A nanobody against a Nocardiaceae phage tail fiber protein

The nanobody covers a helical face of this phage tail fiber protein, together with neighbouring strands, loops and both ends of the chain. Every structure here, and every gain, loss or tie, is a computational estimate rather than a measurement.

Target: MAIATTGLKNTMCDAYKGAGTWLSLHTSSPGSTGANEATGGSPAYARKQTTWGTSSGGAVTGTSVTFDVAAGTYTHWGLWTASSGGTYLDGGALSASQSPGAQSQIVAPITYTQT

Starting binder: QVQLVESGGGPVEAGGSLRLSCAASGRTSDIFLMAWFRQAPGKEREFLSVLMWRAGSTSIADSVKGRFTMSRDPAKITVYLQMNGLKPEDTAVYYCAAERFTDDGPRVFSEESLDWGQGTQVTVSS

Predicted structure:
């Protein structure tokens, strides 16, 4: 039996967005612990905070964030409770790997969908 | 698998309160969320609330908002459902459920992905 109504799915989205707002980039899978987080660069890589919108249609979207990154390959995103340290909450693959050849910026949208 | 044991159910008079508990054991290191459901006789299972385990954030279904709240004790790996202002319509078997982190794919909350407890009966008399 699946969650059937959009209202119920939005209730699930509300719990998700309440968990955390700090996004990270990763050079490979974060696993279940938040491993492989980006480092380095000038300006230095840091997590960026999204602002979650309204849960609607069984989904919720956060504002896009812009990361400063060193040259390298970035494949995954993560979600955390804090700008540094904190608790790893969730993560996934980026829609496409990003492989800047020099210090660059990566813009990342985030959407959580309850199906 | 995560094993889940509900407790705290029983008979209660209308207007009364109960606190249900659900203790998790087994493969608990990767719990992603825990949830409460109920099933009244002759009805489909109804979602009540969810708690995102690592952050502790909760959300509750509109049908019981203002009367039911969900919380956790992370040291005991236990979630609670505090039920106030109970009505005969709340009579049901109450189920705890949990989902663990899966592979790095998208999160999909569905009943097939959940580990389920055996349930605890709540009976509200008028």
């Amino acid at each position: 039996m699946a969650i059937a109504t959009t209202g119920l799915k939005n209730t699930m989205c509300d719990a998700y967005k309440g968990a955390g707002t700090w996004l990270s980039l990763h050079t490979s899978s974060p696993g279940s612990t938040g491993a492989n987080e980006a480092t380095g660069g000038s300006p230095a890589y840091a997590r960026k905070q999204t602002t979650w919108g309204t849960s609607s249609g069984g989904a919720v979207t956060g504002t896009s964030v812009t990361f400063d990154v060193a040259a390298g390959t970035y494949t995954h995103w993560g979600l955390w409770t804090a700008s540094s340290g904190g608790t790893y909450l969730d993560g996934g693959a980026l829609s496409a790997s990003q492989s800047p050849g020099a210090q660059s910026q990566i813009v990342a949208p985030i959407t959580y969908t309850q199906t | 698998q995560v094993q889940l044991v509900e407790s705290g159910g029983g008979p209660v008079e209308a207007g009364g309160s109960l606190r249900l508990s659900c203790a998790a054991s087994g493969r608990t290191s990767d719990i992603f969320l825990m949830a409460w459901f109920r099933q009244a006789p002759g009805k489909e299972r109804e979602f009540l609330s969810v708690l995102m385990w690592r952050a502790g954030s909760t959300s509750i279904a509109d049908s019981v908002k203002g009367r039911f709240t969900m919380s956790r004790d992370p040291a005991k790996i236990t979630v609670y459902l505090q039920m106030n202002g109970l009505k005969p319509e709340d009579t049901a078997v109450y189920y705890c459920a949990a989902e663990r982190f899966t592979d790095d794919g998208p999160r999909v909350f569905s009943e097939e992905s959940l580990d389920w407890g055996q349930g605890t009966q709540v009976t509200v008399s008028s």

Numbering is sequential along each chain, not by an antibody scheme, and all mutations are in the binder. At the start, its Phe47, Val50, Met52, Ser57 and Ser59 lie along the target helix from Leu8 to Ala19. Arg54 of CDR2 reaches the target's loops, while CDR3 spans the strands and chain ends.

The first mutant, p.Asp103Pro, replaces a CDR3 aspartate with no steady target contact. With it, the complex is predicted to be more stable, and it becomes the current lead. Pro103 rests against target Gly31, and its ring may also stiffen the loop.

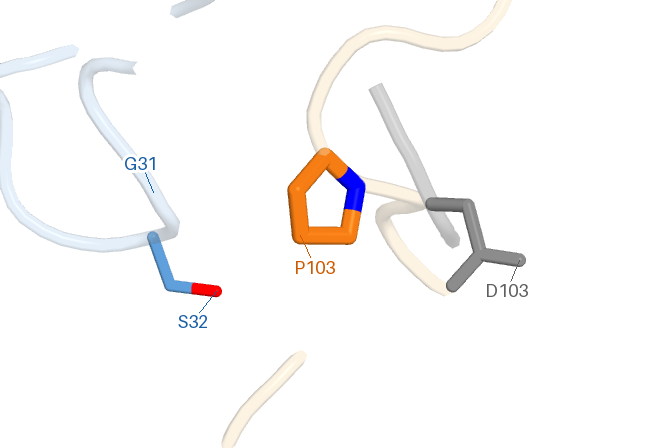
p.Asp103Pro near target Gly31 and Ser32, with the old side chain gray, the new one orange and target residues blue. The close-ups each come from a single predicted structure, whose polar contacts are dashed; the discussion ignores those that don't recur across predictions.

In p.Arg54Thr + p.Gly105Ile, the arginine being replaced hydrogen-bonds to the backbone of target Ser32 and Tyr88 and leans on Leu89; the glycine has no regular partner. The prediction flags a large affinity loss. No reliable pose emerges. Threonine is probably too short for those bonds, though either mutation could be responsible.

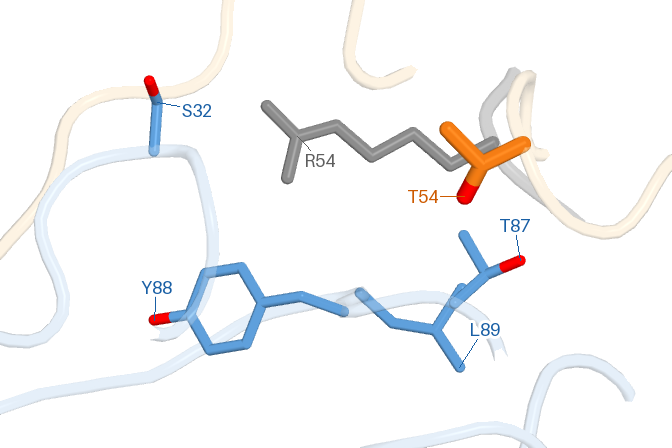
p.Arg54Thr near target Ser32, Tyr88 and Leu89.

On its own, p.Arg54Val removes the same backbone-bonding arginine. It is predicted to be very detrimental relative to the current lead. The binder cannot be placed with confidence, plausibly because valine has neither the reach nor a side-chain hydrogen-bond donor.

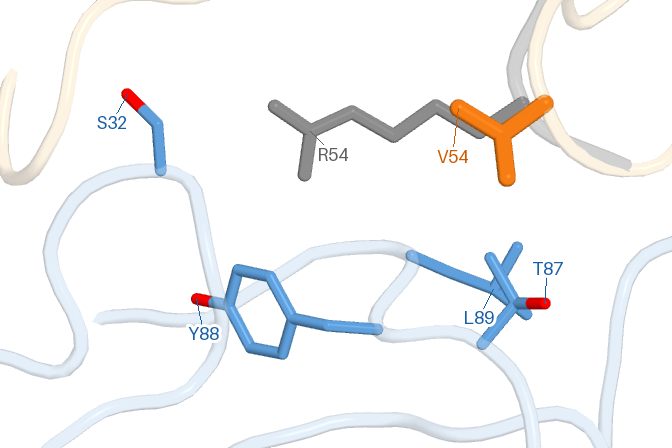
p.Arg54Val near target Ser32, Tyr88 and Leu89.

Next, p.Arg54Lys + p.Phe101Arg changes that arginine and a phenylalanine lying against target Ser32. The pair is expected to weaken the complex. Lys54 keeps both backbone bonds, as a long donor can, whereas Arg101 only grazes target Tyr112. The missing ring is a suspect, but the mutations are not separated.

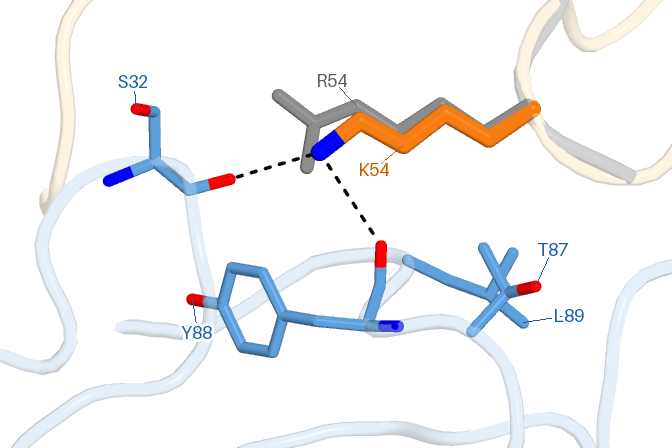
p.Arg54Lys near target Ser32, Thr87, Tyr88 and Leu89.

With p.Asp104Tyr, the binder exchanges an aspartate that hydrogen-bonds to target Ser29. It models as a much weaker hit than the current lead. Its placement is uncertain, which suggests that a large ring cannot stand in for the small carboxylate.

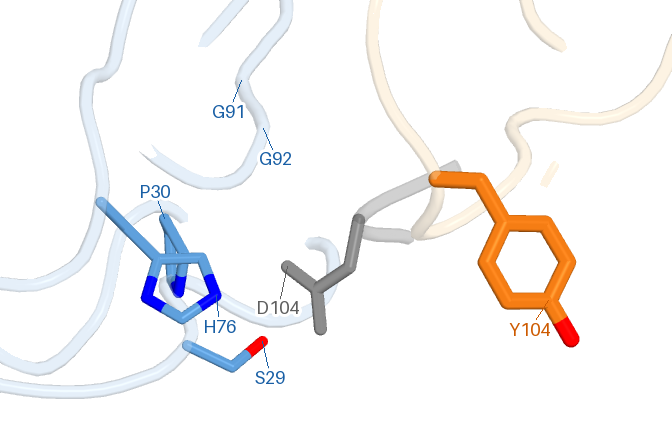
p.Asp104Tyr near target Ser29, Pro30 and His76.

The mutant p.Met52Gln + p.Glu111Leu alters a methionine seated on target Ala15 and Tyr16 and a glutamate brushing target Met1. The computed complex becomes far less stable, with no trustworthy pose. Putting an amide on the hydrophobic helix face may be costly, as may losing the glutamate.

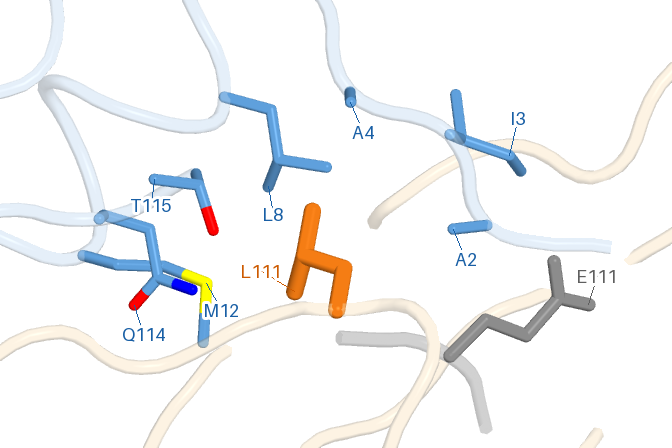
p.Glu111Leu near target Ala2, Ile3 and Gln114.

In p.Arg54Ser + p.Phe101Met, both original residues contact target Ser32. A large predicted affinity loss is flagged, and the binder finds no convincing position. Serine's short reach fits the earlier results at 54, although the methionine may contribute.

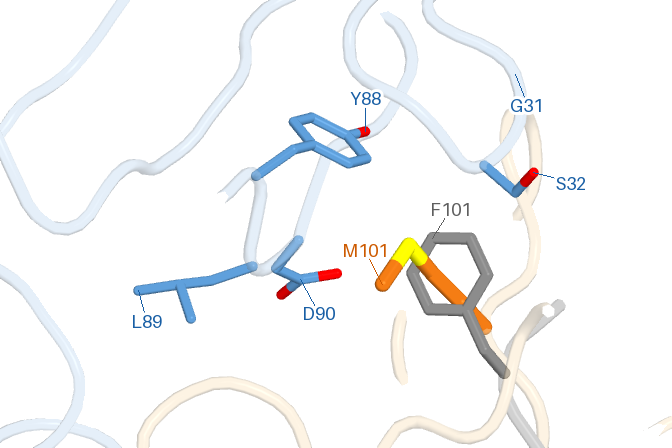
p.Phe101Met near target Ser32, Tyr88 and Leu89.

The single mutation p.Phe101Ser takes just the ring away from target Ser32. By the prediction, this is highly detrimental to binding. No dependable pose remains, so the ring seems to help seat CDR3 in this lead.

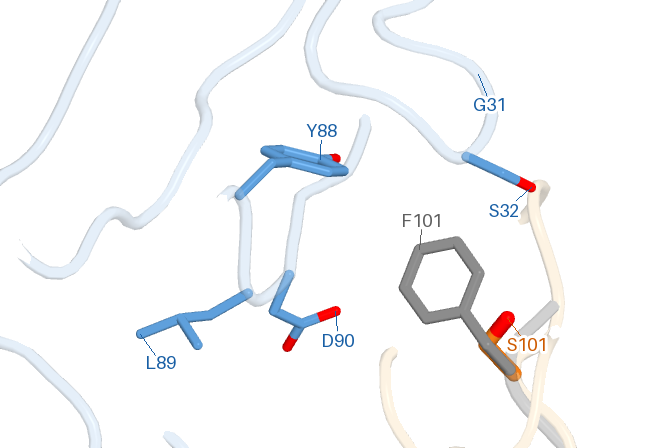
p.Phe101Ser laid onto the earlier pose, near target Ser32, Tyr88 and Leu89.

Then p.Pro103Phe replaces the proline touching target Gly31. It is expected to weaken the complex. Phe103 reaches target Gly31 and Ser32, but binder Phe101 loses Ser32 and binder Asp104 loses its bond to target Ser29. The larger ring apparently displaces its neighbours.

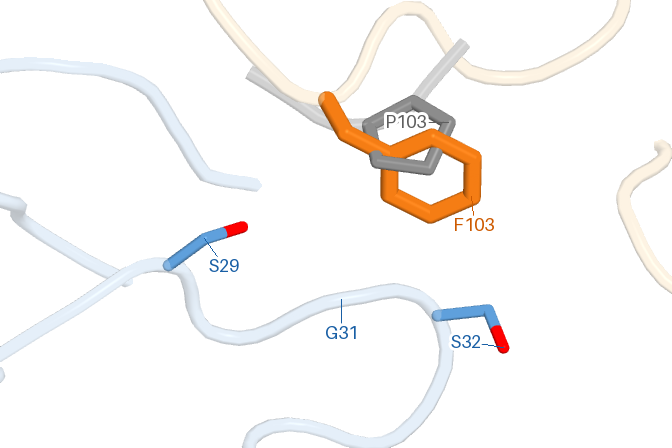
p.Pro103Phe near target Ser29, Gly31 and Ser32.

The mutation p.Gly105Val adds a side chain where there is no lasting contact. The modelled hit is comparable to the current lead, which stays. Val105 finds no partner either, consistent with the tie.

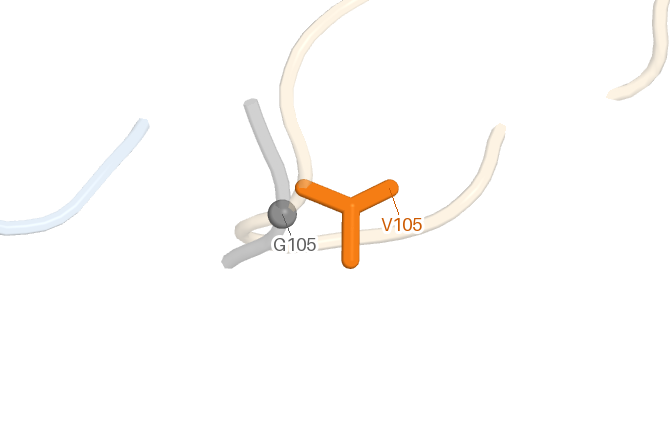
p.Gly105Val, with no target residue close enough to draw.

In p.Phe101Val + p.Pro103Tyr, the residues touching target Ser32 and Gly31 change together. The complex is predicted to be much less stable, and its geometry is unresolved. Both positions have already proved sensitive, so both may contribute.

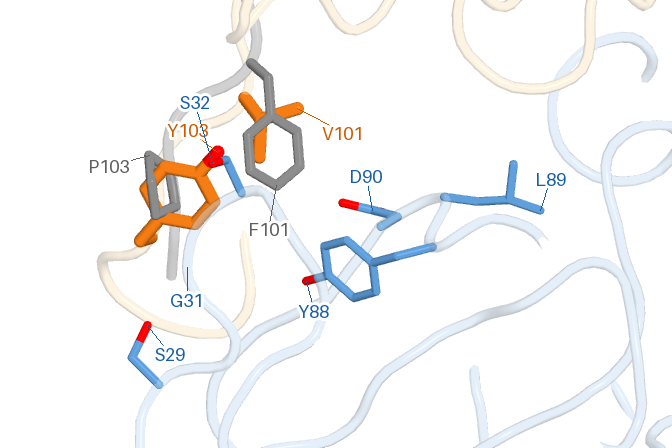
p.Phe101Val + p.Pro103Tyr near target Gly31, Ser32 and Tyr88.

The mutant p.Arg107Asn replaces an arginine that forms a salt bridge with target Asp90 and lies against Tyr112. The prediction flags a large affinity gain, and this becomes the current lead. Asn107 hydrogen-bonds to the Asp90 side chain and makes backbone hydrogen bonds with both target residues, while binder Asp104 gains a main-chain bond to target Gly31. The shorter residue probably lets CDR3 settle closer, outweighing the salt bridge.

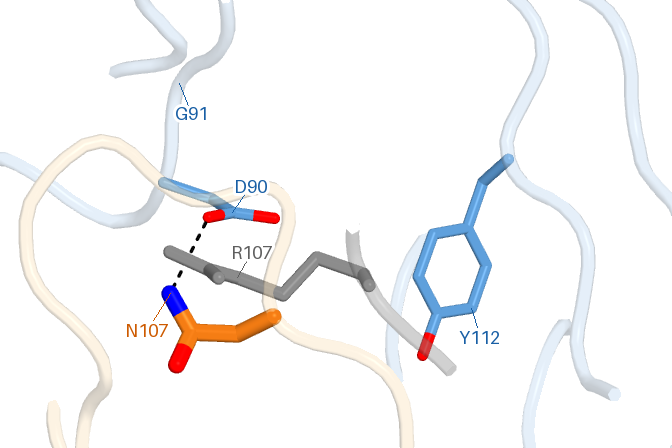
p.Arg107Asn near target Asp90, Gly91 and Tyr112.

On this background p.Phe101Ser returns, with the ring now touching target Ser32, Tyr88 and Leu89. It is again predicted to be detrimental, though less severely. Ser101 makes no steady contact, and binder Asp104 loses bonds to target Gly31 and Gly92. A pose survives this time, perhaps because Asn107 supports the loop.

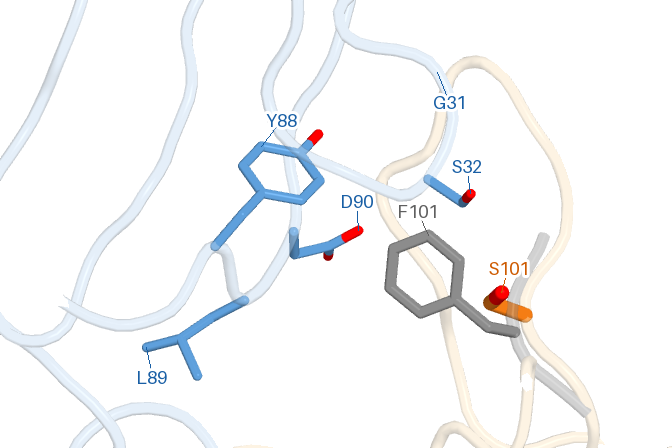
p.Phe101Ser near target Ser32, Tyr88 and Leu89.

Next, p.Glu111Asn changes a glutamate that now sits against target Ala2 and bonds to its backbone. It is expected to weaken the complex greatly. There is no credible pose to inspect, but the shorter, neutral side chain may fail to hold the target's amino-terminal end.

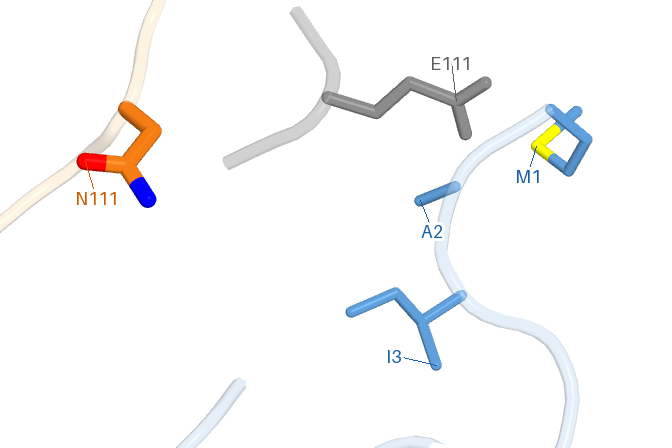
p.Glu111Asn laid onto the earlier pose, near target Met1, Ala2 and Ile3.

Next door, p.Glu112Arg reverses the charge of a residue with no consistent target contact. This gives a far weaker predicted hit. The binder docks differently, with Arg112 forming a salt bridge to target Asp90 and backbone bonds with target Thr113, Gln114 and Thr115. These contacts presumably do not repay the loss of the earlier arrangement.

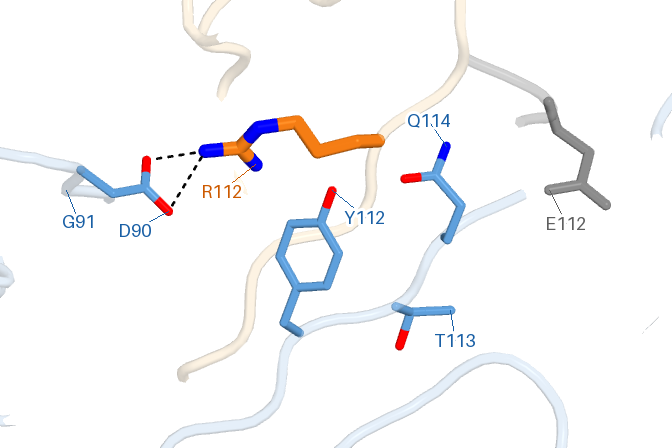
p.Glu112Arg, with the old binder laid onto the new pose, near target Asp90, Tyr112 and Thr113.

The pair p.Arg54Asn + p.Glu111Met changes side chains that bond to target backbone, the first at Ser32 and Tyr88 and the second at Ala2. The modelled complex is far less stable. Asn54 keeps the Tyr88 bond but not the Ser32 one, and Met111 simply rests on target Met1. Lost hydrogen bonds at either site could explain it.

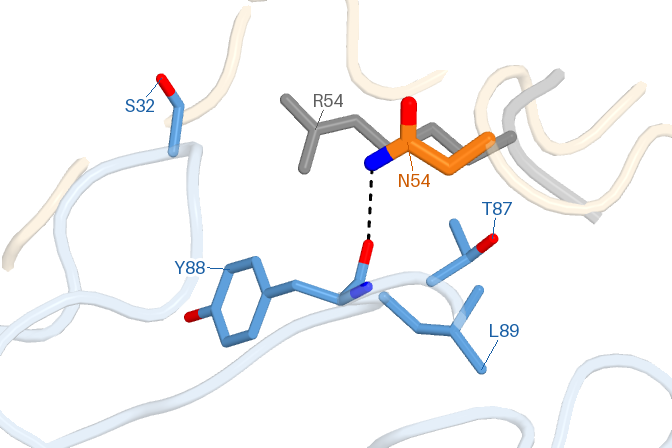
p.Arg54Asn near target Ser32, Thr87 and Tyr88.

In p.Gly105Ser + p.Phe109Leu, the glycine now skims target Asp90 to Gly92, and the phenylalanine sits among target Ile3, Met12 and Gln114. A large predicted affinity gain is flagged, and both mutations join the current lead. Ser105 makes a main-chain bond with target Gly91. Leu109 keeps Ile3, Met12 and the backbone bond to Gln114, while binder Leu33 and Met52 newly reach target Met12. The smaller leucine may allow closer packing on the helix, but neither mutation can be credited alone.

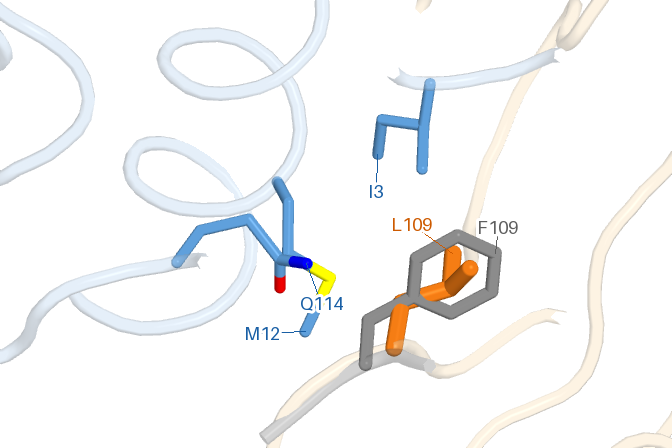
p.Phe109Leu near target Ile3, Met12 and Gln114.

The mutation p.Asp104Ile replaces the aspartate bonded to target Ser29 and the backbone of Gly31. It is predicted to be strongly detrimental. As with tyrosine, no clear pose forms, probably because the carboxylate's bonds are lost.

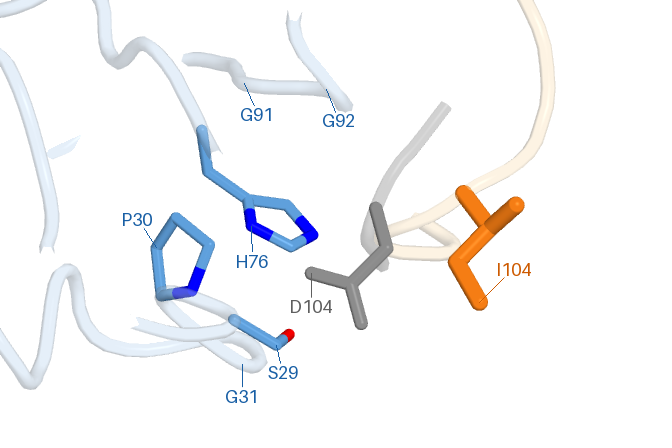
p.Asp104Ile near target Ser29, Pro30 and Gly31.

The best design overall is p.Asp103Pro + p.Gly105Ser + p.Arg107Asn + p.Phe109Leu, with every change in CDR3. Its interface is confidently modelled, and it is predicted to bind far better than the start.

Final binder: QVQLVESGGGPVEAGGSLRLSCAASGRTSDIFLMAWFRQAPGKEREFLSVLMWRAGSTSIADSVKGRFTMSRDPAKITVYLQMNGLKPEDTAVYYCAAERFTPDSPNVLSEESLDWGQGTQVTVSS

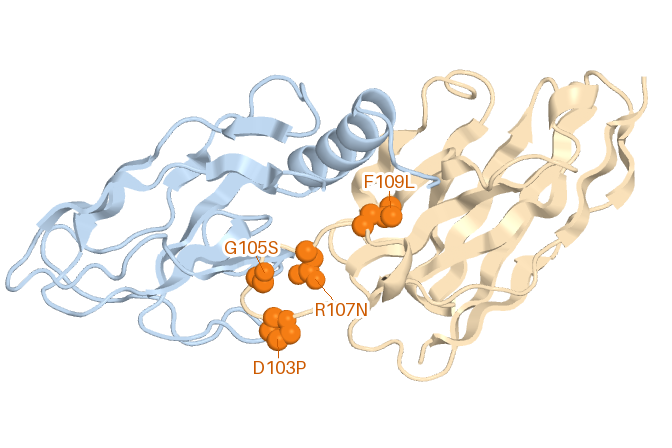
The final complex, with the target pale blue, the binder pale orange and the mutated side chains as orange spheres.

The predictions favor a binder that combines hydrophobic packing around target Ile3, Met12 and Tyr16 with hydrogen bonds to exposed target backbone. Binder Phe47, Val50, Met52 and Leu109 supply much of the packing. The polar contacts call for a long donor at 54, preferably arginine, with aspartate at 104, asparagine at 107 and glutamate at 111. CDR3 fares best with phenylalanine at 101, proline at 103 and, in company with Leu109, serine at 105. The predictions argue against shortening 54, removing the ring at 101, putting aromatics at 103, replacing the carboxylates at 104 or 111, and reversing the charge at binder position 112.